# Nanobody design against an IraD/Gp25-like protein

A helix-borne tyrosine sits at the heart of this binding site on the IraD/Gp25-like domain-containing protein of Persephonella hydrogeniphila, between a hydrophobic patch and an aspartate, beside a lysine-bearing strand. All structures and outcomes here are computational predictions, not assay results.

Target sequence: MMLKTEFQNLLEDINQSIDVILFTRKGEKIFEPEFGCGIWELLDRGIEQVPVLIASVYDALNKWEKRIRVDKVKINSFEPNTGQVSIEIYYTMRNNNERGIYRGNLS

Starting nanobody: QVQLVESGGGSVQPGESLRLSCQASGRFFSILYTAWYRQAPGKQRELVARIYSDGTTDYGDSAWGRFTISRDNTRNTVYLQMTSLNVEDTAVYYCNGVFLLDPDTLEFYMYWGRGTQVTVSS

Predicted complex (target, then binder):
């Protein structure tokens, strides 16, 4: 049985992990060049890239954050001229089936 | 809700071909992309191929020019044509898709099929 404080720490750790995964460009970690997300190569392109953007988010999280299943990704806003993206990632923890939400702004 | 149902798996000998099918059903506005993943025992699930709504495709390293993904929009069905199969292709193959259920929400839901077994052995 997990204490409430330990559960909150786990959620925070997962959300921090998601944040690191999405904000690290592939190749940025010299000794682990596959780590990170491919979204950064897409941010200066147009809205027609939303399917590839969503795929890149799912690909990165499925590969690097194994504690969760991603249930859906919501785009709150996407500014094609600036490449700014506001997203929410809804997920379920595999070990206890509890749900969580990551919110981030990528630019 | 959306369901993805795989079919076409089975046992074959090295060098033979198989065609997998994935049919989508349920309530949705559009399909953003459909993909095939596979998972061999003791290995991580890996992308095999993906087809986007505009018809463009991505292939994973495992395809090696031997696999082709295609789509029949009239049947909401995506195919994976696998040729020149070898023992390393033995795995459970999963259909995966991302769907927009309501065009006004920008909420993209991921669904997985139950998988279909492909076994390549002499």
């Amino acid at each position: 049985m997990m204490l409430k404080t330990e559960f909150q720490n786990l959620l925070e750790d997962i959300n921090q992990s998601i944040d690191v995964i999405l904000f690290t460009r592939k190749g940025e970690k010299i000794f682990e060049p596959e780590f990170g997300c491919g979204i950064w190569e897409l941010l200066d392109r147009g809205i027609e890239q939303v399917p590839v953007l969503i795929a890149s988010v799912y690909d990165a999280l499925n590969k690097w954050e194994k504690r969760i299943r991603v249930d859906k990704v919501k785009i709150n806003s996407f500014e094609p001229n600036t490449g700014q993206v506001s997203i929410e990632i809804y997920y379920t923890m595999r070990n206890n089936n509890e749900r969580g939400i990551y919110r981030g702004n990528l630019s | 809700q959306v369901q993805l149902v795989e079919s076409g798996g089975g046992s074959v000998q090295p060098g033979e071909s198989l065609r997998l099918s994935c049919q989508a059903s349920g309530r949705f506005f559009s399909i953003l992309y459909t993909a095939w993943y596979r998972q061999a025992p003791g290995k991580q699930r890996e992308l095999v191929a993906r087809i986007y709504s505009d018809g463009t495709t991505d292939y994973g390293d495992s395809a090696w020019g031997r696999f082709t993904i295609s789509r029949d929009n009239t049947r909401n069905t995506v195919y994976l044509q696998m040729t020149s199969l070898n023992v390393e292709d033995t795995a459970v193959y999963y259909c995966n898709g991302v769907f927009l259920l309501d065009p006004d929400t920008l909420e993209f839901y991921m669904y997985w099929g139950r998988g279909t077994q492909v076994t390549v052995s002499s």

Numbering is sequential along each chain, with no antibody scheme. The nanobody's CDR3 pairs with the target's Asp71–Ile75 strand and touches its central Tyr58, while CDR1 and CDR2 rest on the helix. Each round changes the reference, the best design so far.

## Round 1: E107G

E107G is predicted to impair binding. Glu107 in CDR3 forms a salt bridge with target Lys72 and packs against Lys74, whereas glycine only grazes Val73. Losing the acid beside these lysines is a likely cause, and glycine may also loosen the strand.

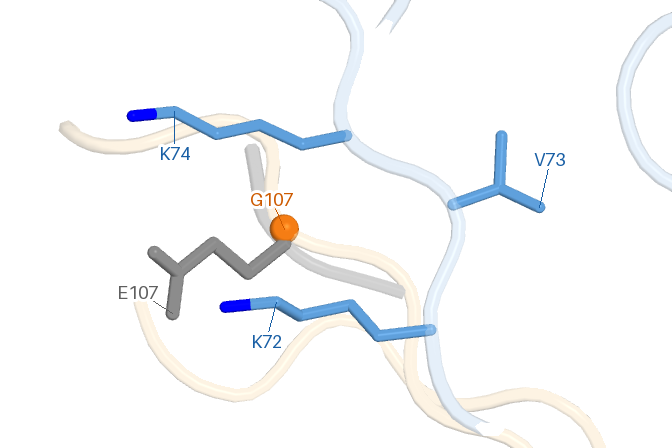
E107G near target Lys72, Val73 and Lys74, with the old side chain gray, the new one orange and target residues blue. In every panel, a dashed line is a polar contact in that particular model; the discussion ignores those that don't recur across predictions.

## Round 2: M110Q

M110Q is predicted to bind more tightly and becomes the reference. Like methionine, Gln110 in CDR3 lies against target Tyr58 and pairs backbones with Asp71. Its amide adds hydrogen bonds to target Asn62 and the Val70 backbone, which probably explains the gain.

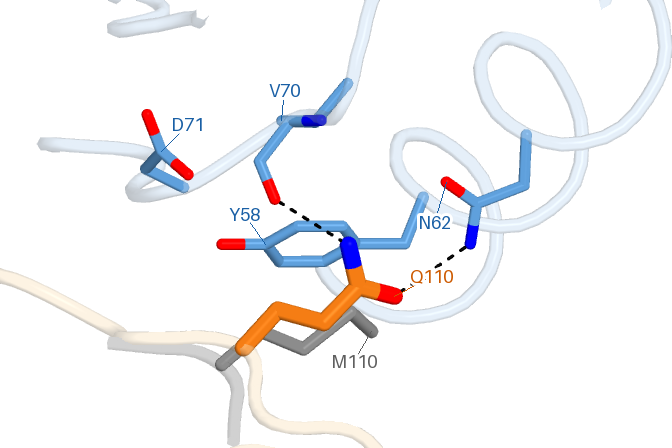
M110Q with target Tyr58, Asn62, Val70 and Asp71.

## Round 3: L32V + Y33M + Y109Q

This variant is a far poorer predicted binder. In CDR1, Val32 keeps target Pro51 but loses Ile54, and Met33 still meets Ala55. Gln109 only skims target Lys72, where tyrosine packs, and neighboring Gln110 loses its bonds to Val70 and Asp71. The strand pairing seems to fray, though no single change can be blamed.

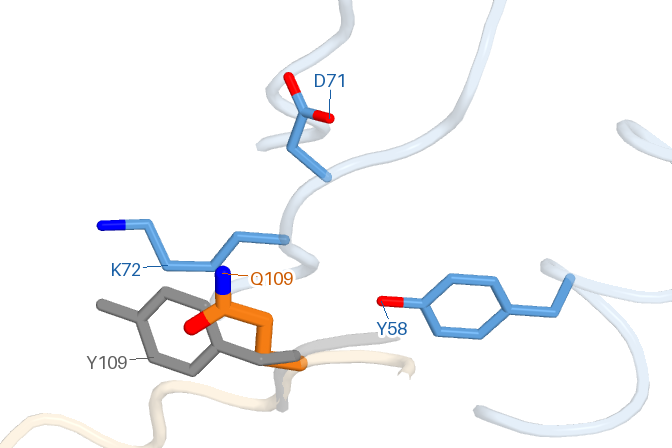
Y109Q with target Tyr58, Asp71 and Lys72.

## Round 4: Y33R + Y52F + L106F

The trio is predicted to destabilize the complex. Arg33 gains a salt bridge to target Asp59, but Phe52 in CDR2 loses Pro51 and Phe106 keeps only the backbone bond to Ile75. Binder Arg50 also leaves target Ala55, and Gln110 unpairs from Asp71. These losses apparently outweigh the new bridge.

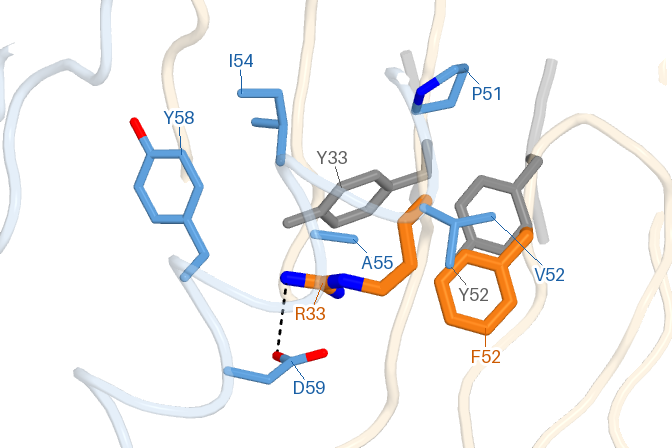
Y52F and Y33R along the target helix from Pro51 to Asp59.

## Round 5: Y33N

Y33N is predicted to bind more weakly. The small amide hardly reaches target Ala55, which the ring covers. Binder Tyr37 loses its hydrogen bond to target Asp59, binder Tyr52 leaves Pro51, and binder Arg45 nears the like-charged target Arg94. The ring may help seat the nanobody on the helix.

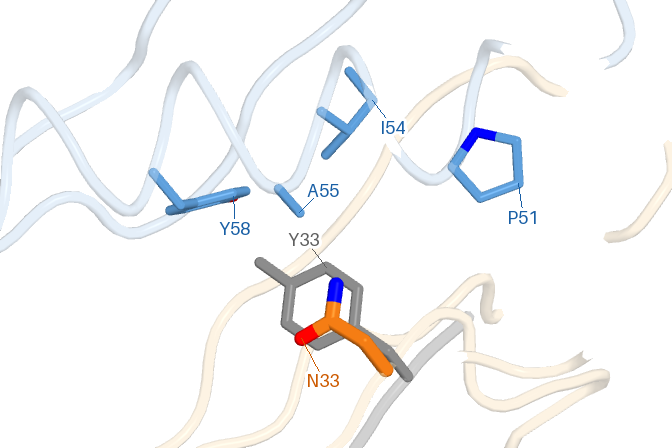
Y33N with target Pro51, Ile54, Ala55 and Tyr58.

## Round 6: E107D

Predicted binding is essentially unchanged, so the reference stays. The shorter acid gives up packing against target Lys74 but retains the Lys72 salt bridge. Taken with round 1, this suggests that charge matters more than reach.

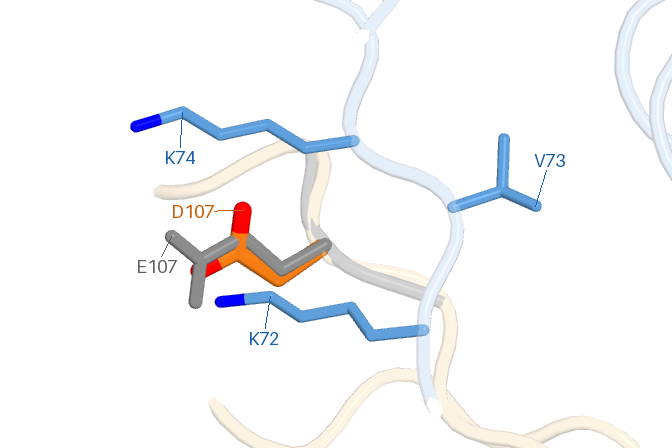
E107D with target Lys72, Val73 and Lys74.

## Round 7: E107V + F108Y + Y109Q

These changes are predicted to impair binding severely. Val107 touches target Lys72 and Lys74 but cannot form a salt bridge, and binder Tyr37 loses its bond to Asp59. Tyr108 preserves phenylalanine's packing against target Val50, Ile54 and Ile75, and Gln109 still meets Lys72. The missing acid and the missing ring at 109 are both suspects.

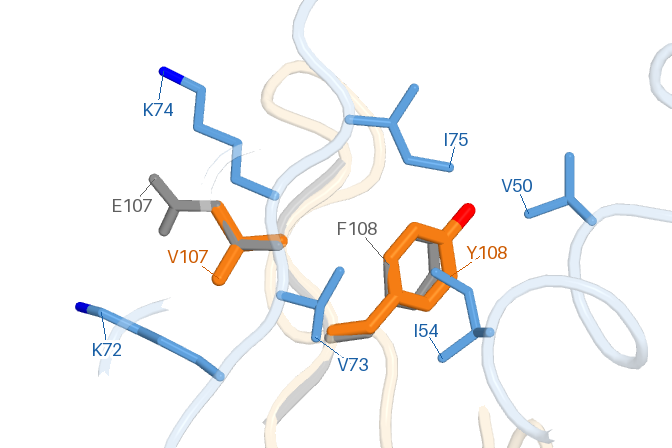
F108Y and E107V with target Val50, Ile54 and Lys72 to Ile75.

## Round 8: R50N + V98Q + Y109F

The variant is a much poorer predicted binder. It has no reliable pose, so its contacts are unknown. The changes remove the arginine that pairs with target Asp59, put a polar group where Val98 meets target Tyr58, and strip the hydroxyl from binder Tyr109.

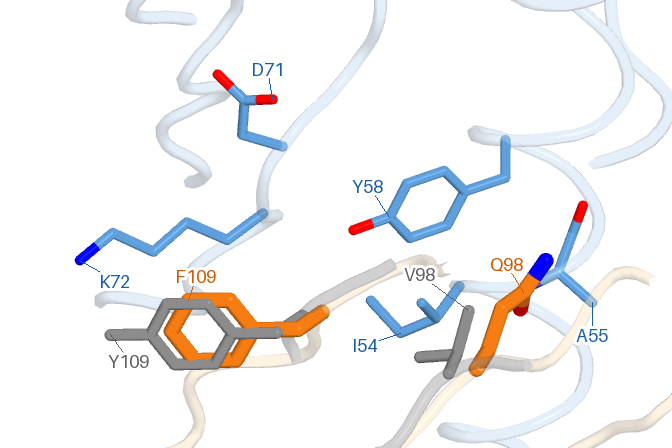
V98Q and Y109F with target Ile54, Ala55, Tyr58, Asp71 and Lys72.

## Round 9: R50W + Y52T + F108Y

This set is predicted to destabilize the complex greatly. Trp50 in CDR2 still covers target Ala55 but offers Asp59 no charge, and the smaller Thr52 loses Ala55. Tyr108 keeps the old contacts and binder Tyr33 gains target Tyr58, so the damage probably lies in CDR2.

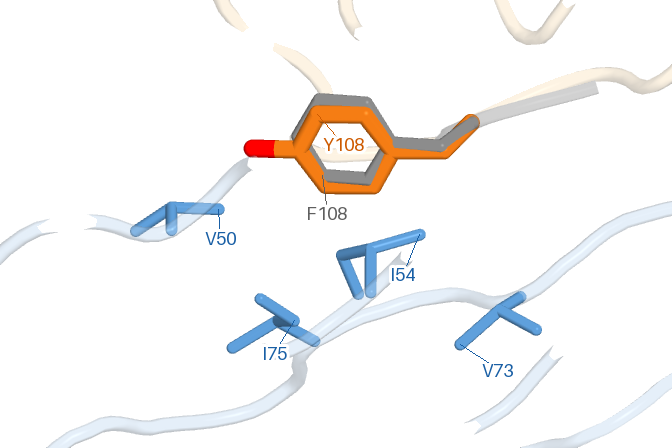
F108Y with target Val50, Ile54, Val73 and Ile75.

## Round 10: L100I + E107D + F108Y

The result is a better predicted binder, and all three changes enter the reference. Asp107 now forms salt bridges with both target Lys72 and Lys74. Tyr108 retains phenylalanine's contacts, and neither residue at 100 steadily touches the target. The added bridge may help, but E107D alone is neutral, so the credit belongs to the combination.

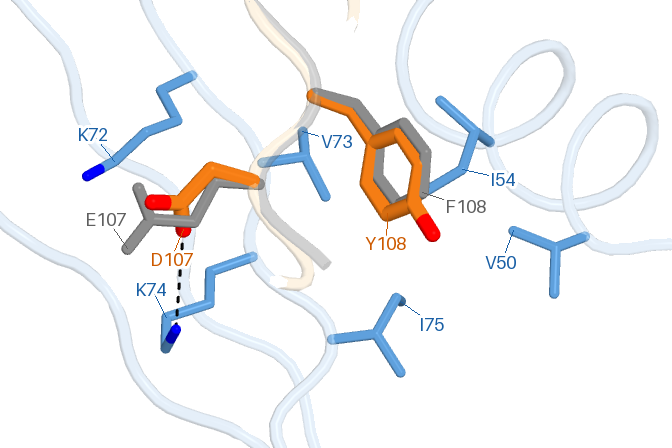
F108Y and E107D with target Val50, Ile54 and Lys72 to Ile75.

## Round 11: Y33F + V98N + Q110M

This variant is predicted to bind far more weakly. Asn98 abandons target Tyr58, and Met110 forfeits the hydrogen bonds to Asn62 and Val70. Binder Asp107 loses its Lys72 bridge, and Tyr108 its bond to target Tyr58. New packing by Phe33 on target Ile54, and by binder Tyr37 and Trp112 on Tyr58, apparently cannot compensate.

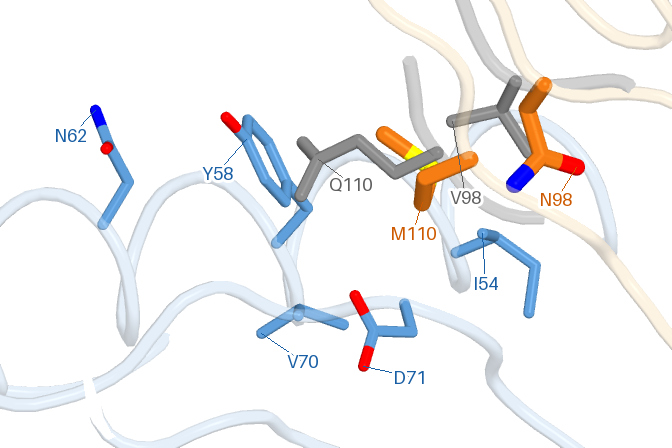
Q110M and V98N with target Ile54, Tyr58, Asn62, Val70 and Asp71.

## Round 12: L32F + Y52D + Y108W

Together these are predicted to impair binding heavily, and no dependable pose emerges. The larger rings at 32 and 108 might crowd target Ile54, and Asp52 replaces a ring with a charge at the nonpolar Pro51, Val52 and Ala55. Both explanations are conjecture.

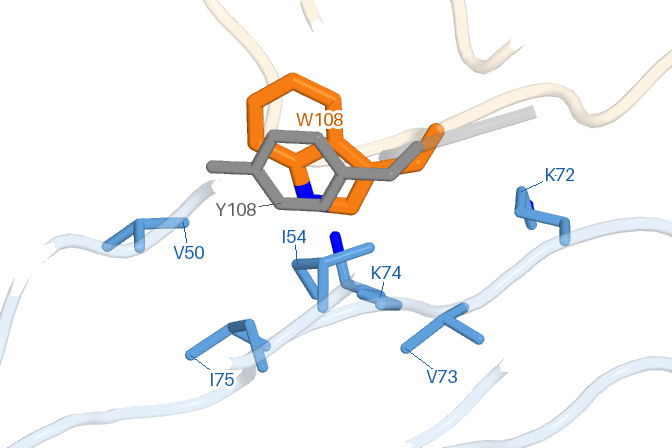
Y108W, with the variant laid onto the earlier design's pose, near target Val50, Ile54 and Lys72 to Ile75.

## Round 13: L106Y

L106Y makes little difference to predicted binding and is not kept. Tyrosine, like leucine, packs against target Ile75 and bonds to its backbone. That bond needs no particular side chain, which may explain the tolerance.

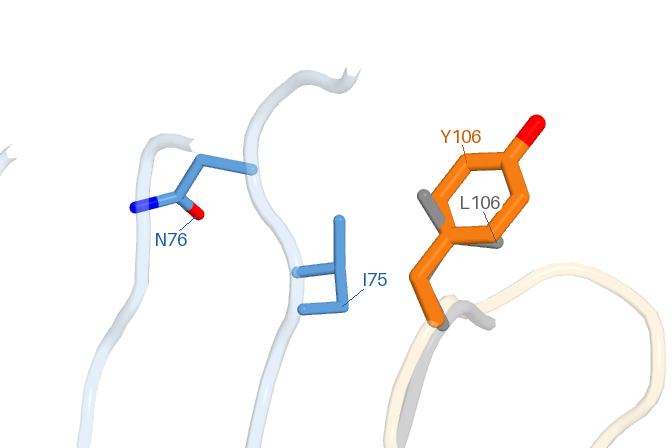
L106Y with target Ile75 and Asn76.

## Round 14: R50N + Y108V + Y109N

The design is a far poorer predicted binder, with no trustworthy pose. It lacks the arginine facing target Asp59 and the rings that cover the Val50 patch and Lys72. Their separate costs cannot be told apart.

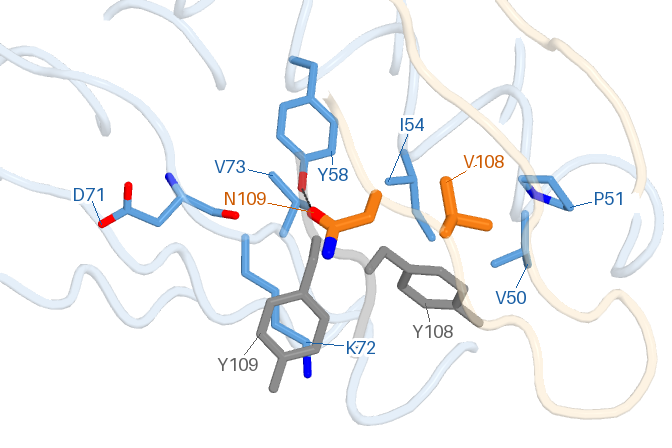
Y108V and Y109N with target Val50, Ile54, Tyr58 and Asp71 to Val73.

## Round 15: L32A + S53G + L106Y

These changes are predicted to stabilize the complex and give a new reference. Ala32 keeps target Pro51 but loses Ile54, and position 53 in CDR2 has no steady contact before or after. Tyr106 holds the backbone bond to target Ile75, but neither it nor Tyr108 now packs there, and binder Gln44 leaves target Lys66. The contacts do not explain the gain.

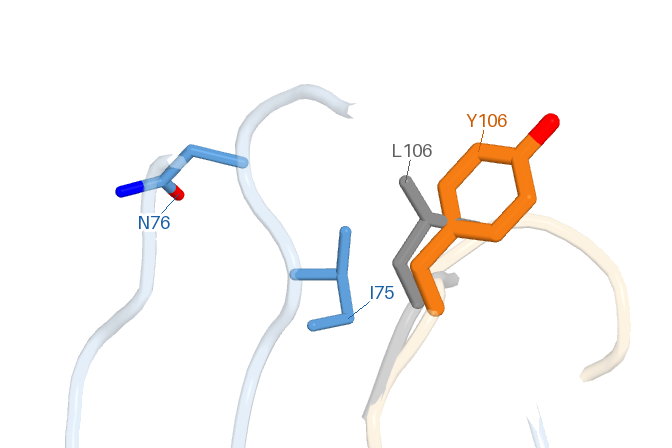
L106Y beside target Ile75 and Asn76.

## Round 16: R50S

R50S is predicted to weaken binding sharply. Arginine packs against target Ala55 and forms a salt bridge with Asp59, while serine makes no steady contact. Binder Tyr106 regains packing on target Ile75, to little apparent effect. This lone change shows the model's dependence on Arg50 and fits rounds 8, 9 and 14.

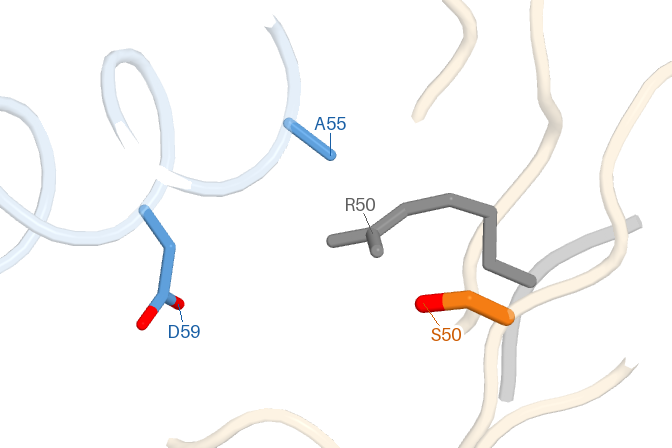
R50S with target Ala55 and Asp59.

## Round 17: I31T + Y52F + Y106L

The variant is a poorer predicted binder. Phe52 keeps tyrosine's helix contacts, Leu106 packs against target Ile75, and position 31 in CDR1 still has no steady contact. Binder Ala32 loses target Pro51, but the contacts otherwise offer little explanation.

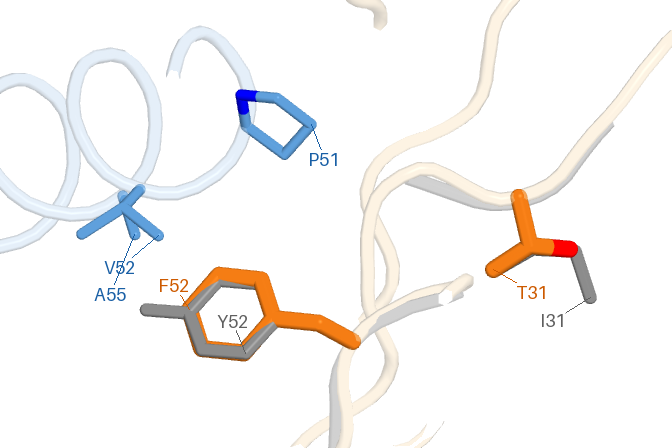
Y52F and I31T with target Pro51, Val52 and Ala55.

## Round 18: R50G + V98T + Y108L

This combination is predicted to bind much more weakly, and its pose is uncertain. Losing Arg50 could suffice, given round 16. The more polar Thr98 and the ringless Leu108 may also suit target Tyr58 and the Val50 patch less well.

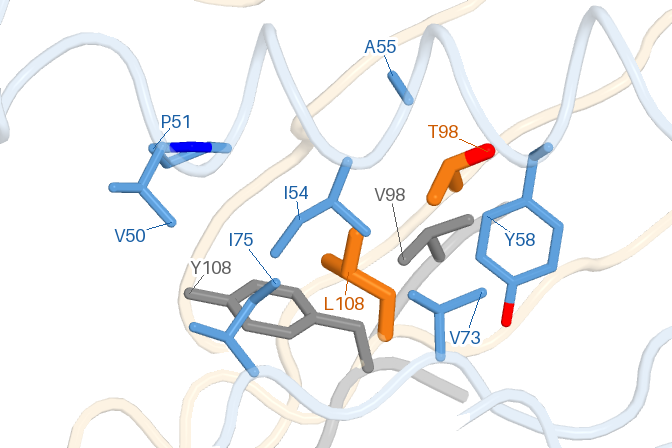
Y108L and V98T with target Val50, Ile54, Tyr58, Val73 and Ile75.

## The final design

The round 15 design is the best overall, a far better predicted binder than the start, with a confidently modelled interface. It carries L32A + S53G + L100I + L106Y + E107D + F108Y + M110Q.

Final sequence: QVQLVESGGGSVQPGESLRLSCQASGRFFSIAYTAWYRQAPGKQRELVARIYGDGTTDYGDSAWGRFTISRDNTRNTVYLQMTSLNVEDTAVYYCNGVFILDPDTYDYYQYWGRGTQVTVSS

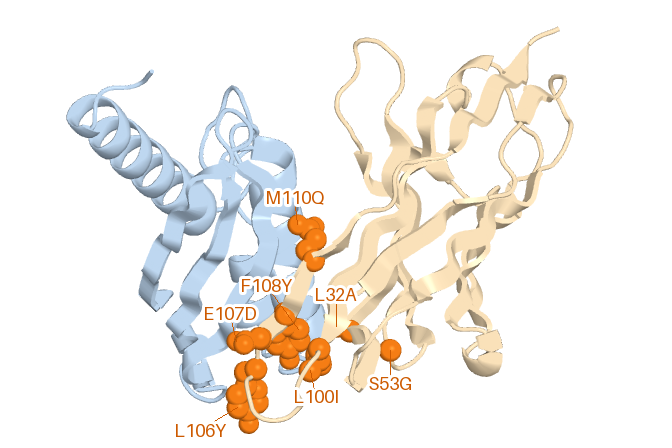
The final complex, with the target pale blue, the binder pale orange and side chains that differ from the start as orange spheres.

## What the target wants

On the helix, the predictions favor Arg50 paired with target Asp59, supported by a hydrogen bond from framework Tyr37. They favor tyrosines at 33 and 52 over the target's Pro51–Ala55 surface, and nonpolar Val98 against Tyr58.

Along the strand, they favor CDR3 backbone pairing with target Asp71, Val73 and Ile75. Position 107 needs an acid for the target's lysines, 108 a phenylalanine or tyrosine for Val50 and Ile54, and 110 a glutamine for Asn62 and the Val70 backbone. Position 106 accepts leucine or tyrosine.

The predictions argue against replacing Arg50, removing the acid at 107 or shrinking Tyr33 to asparagine. Polar residues at 98 and loss of the ring at 108 or 109 also look risky, although these appear only alongside other changes.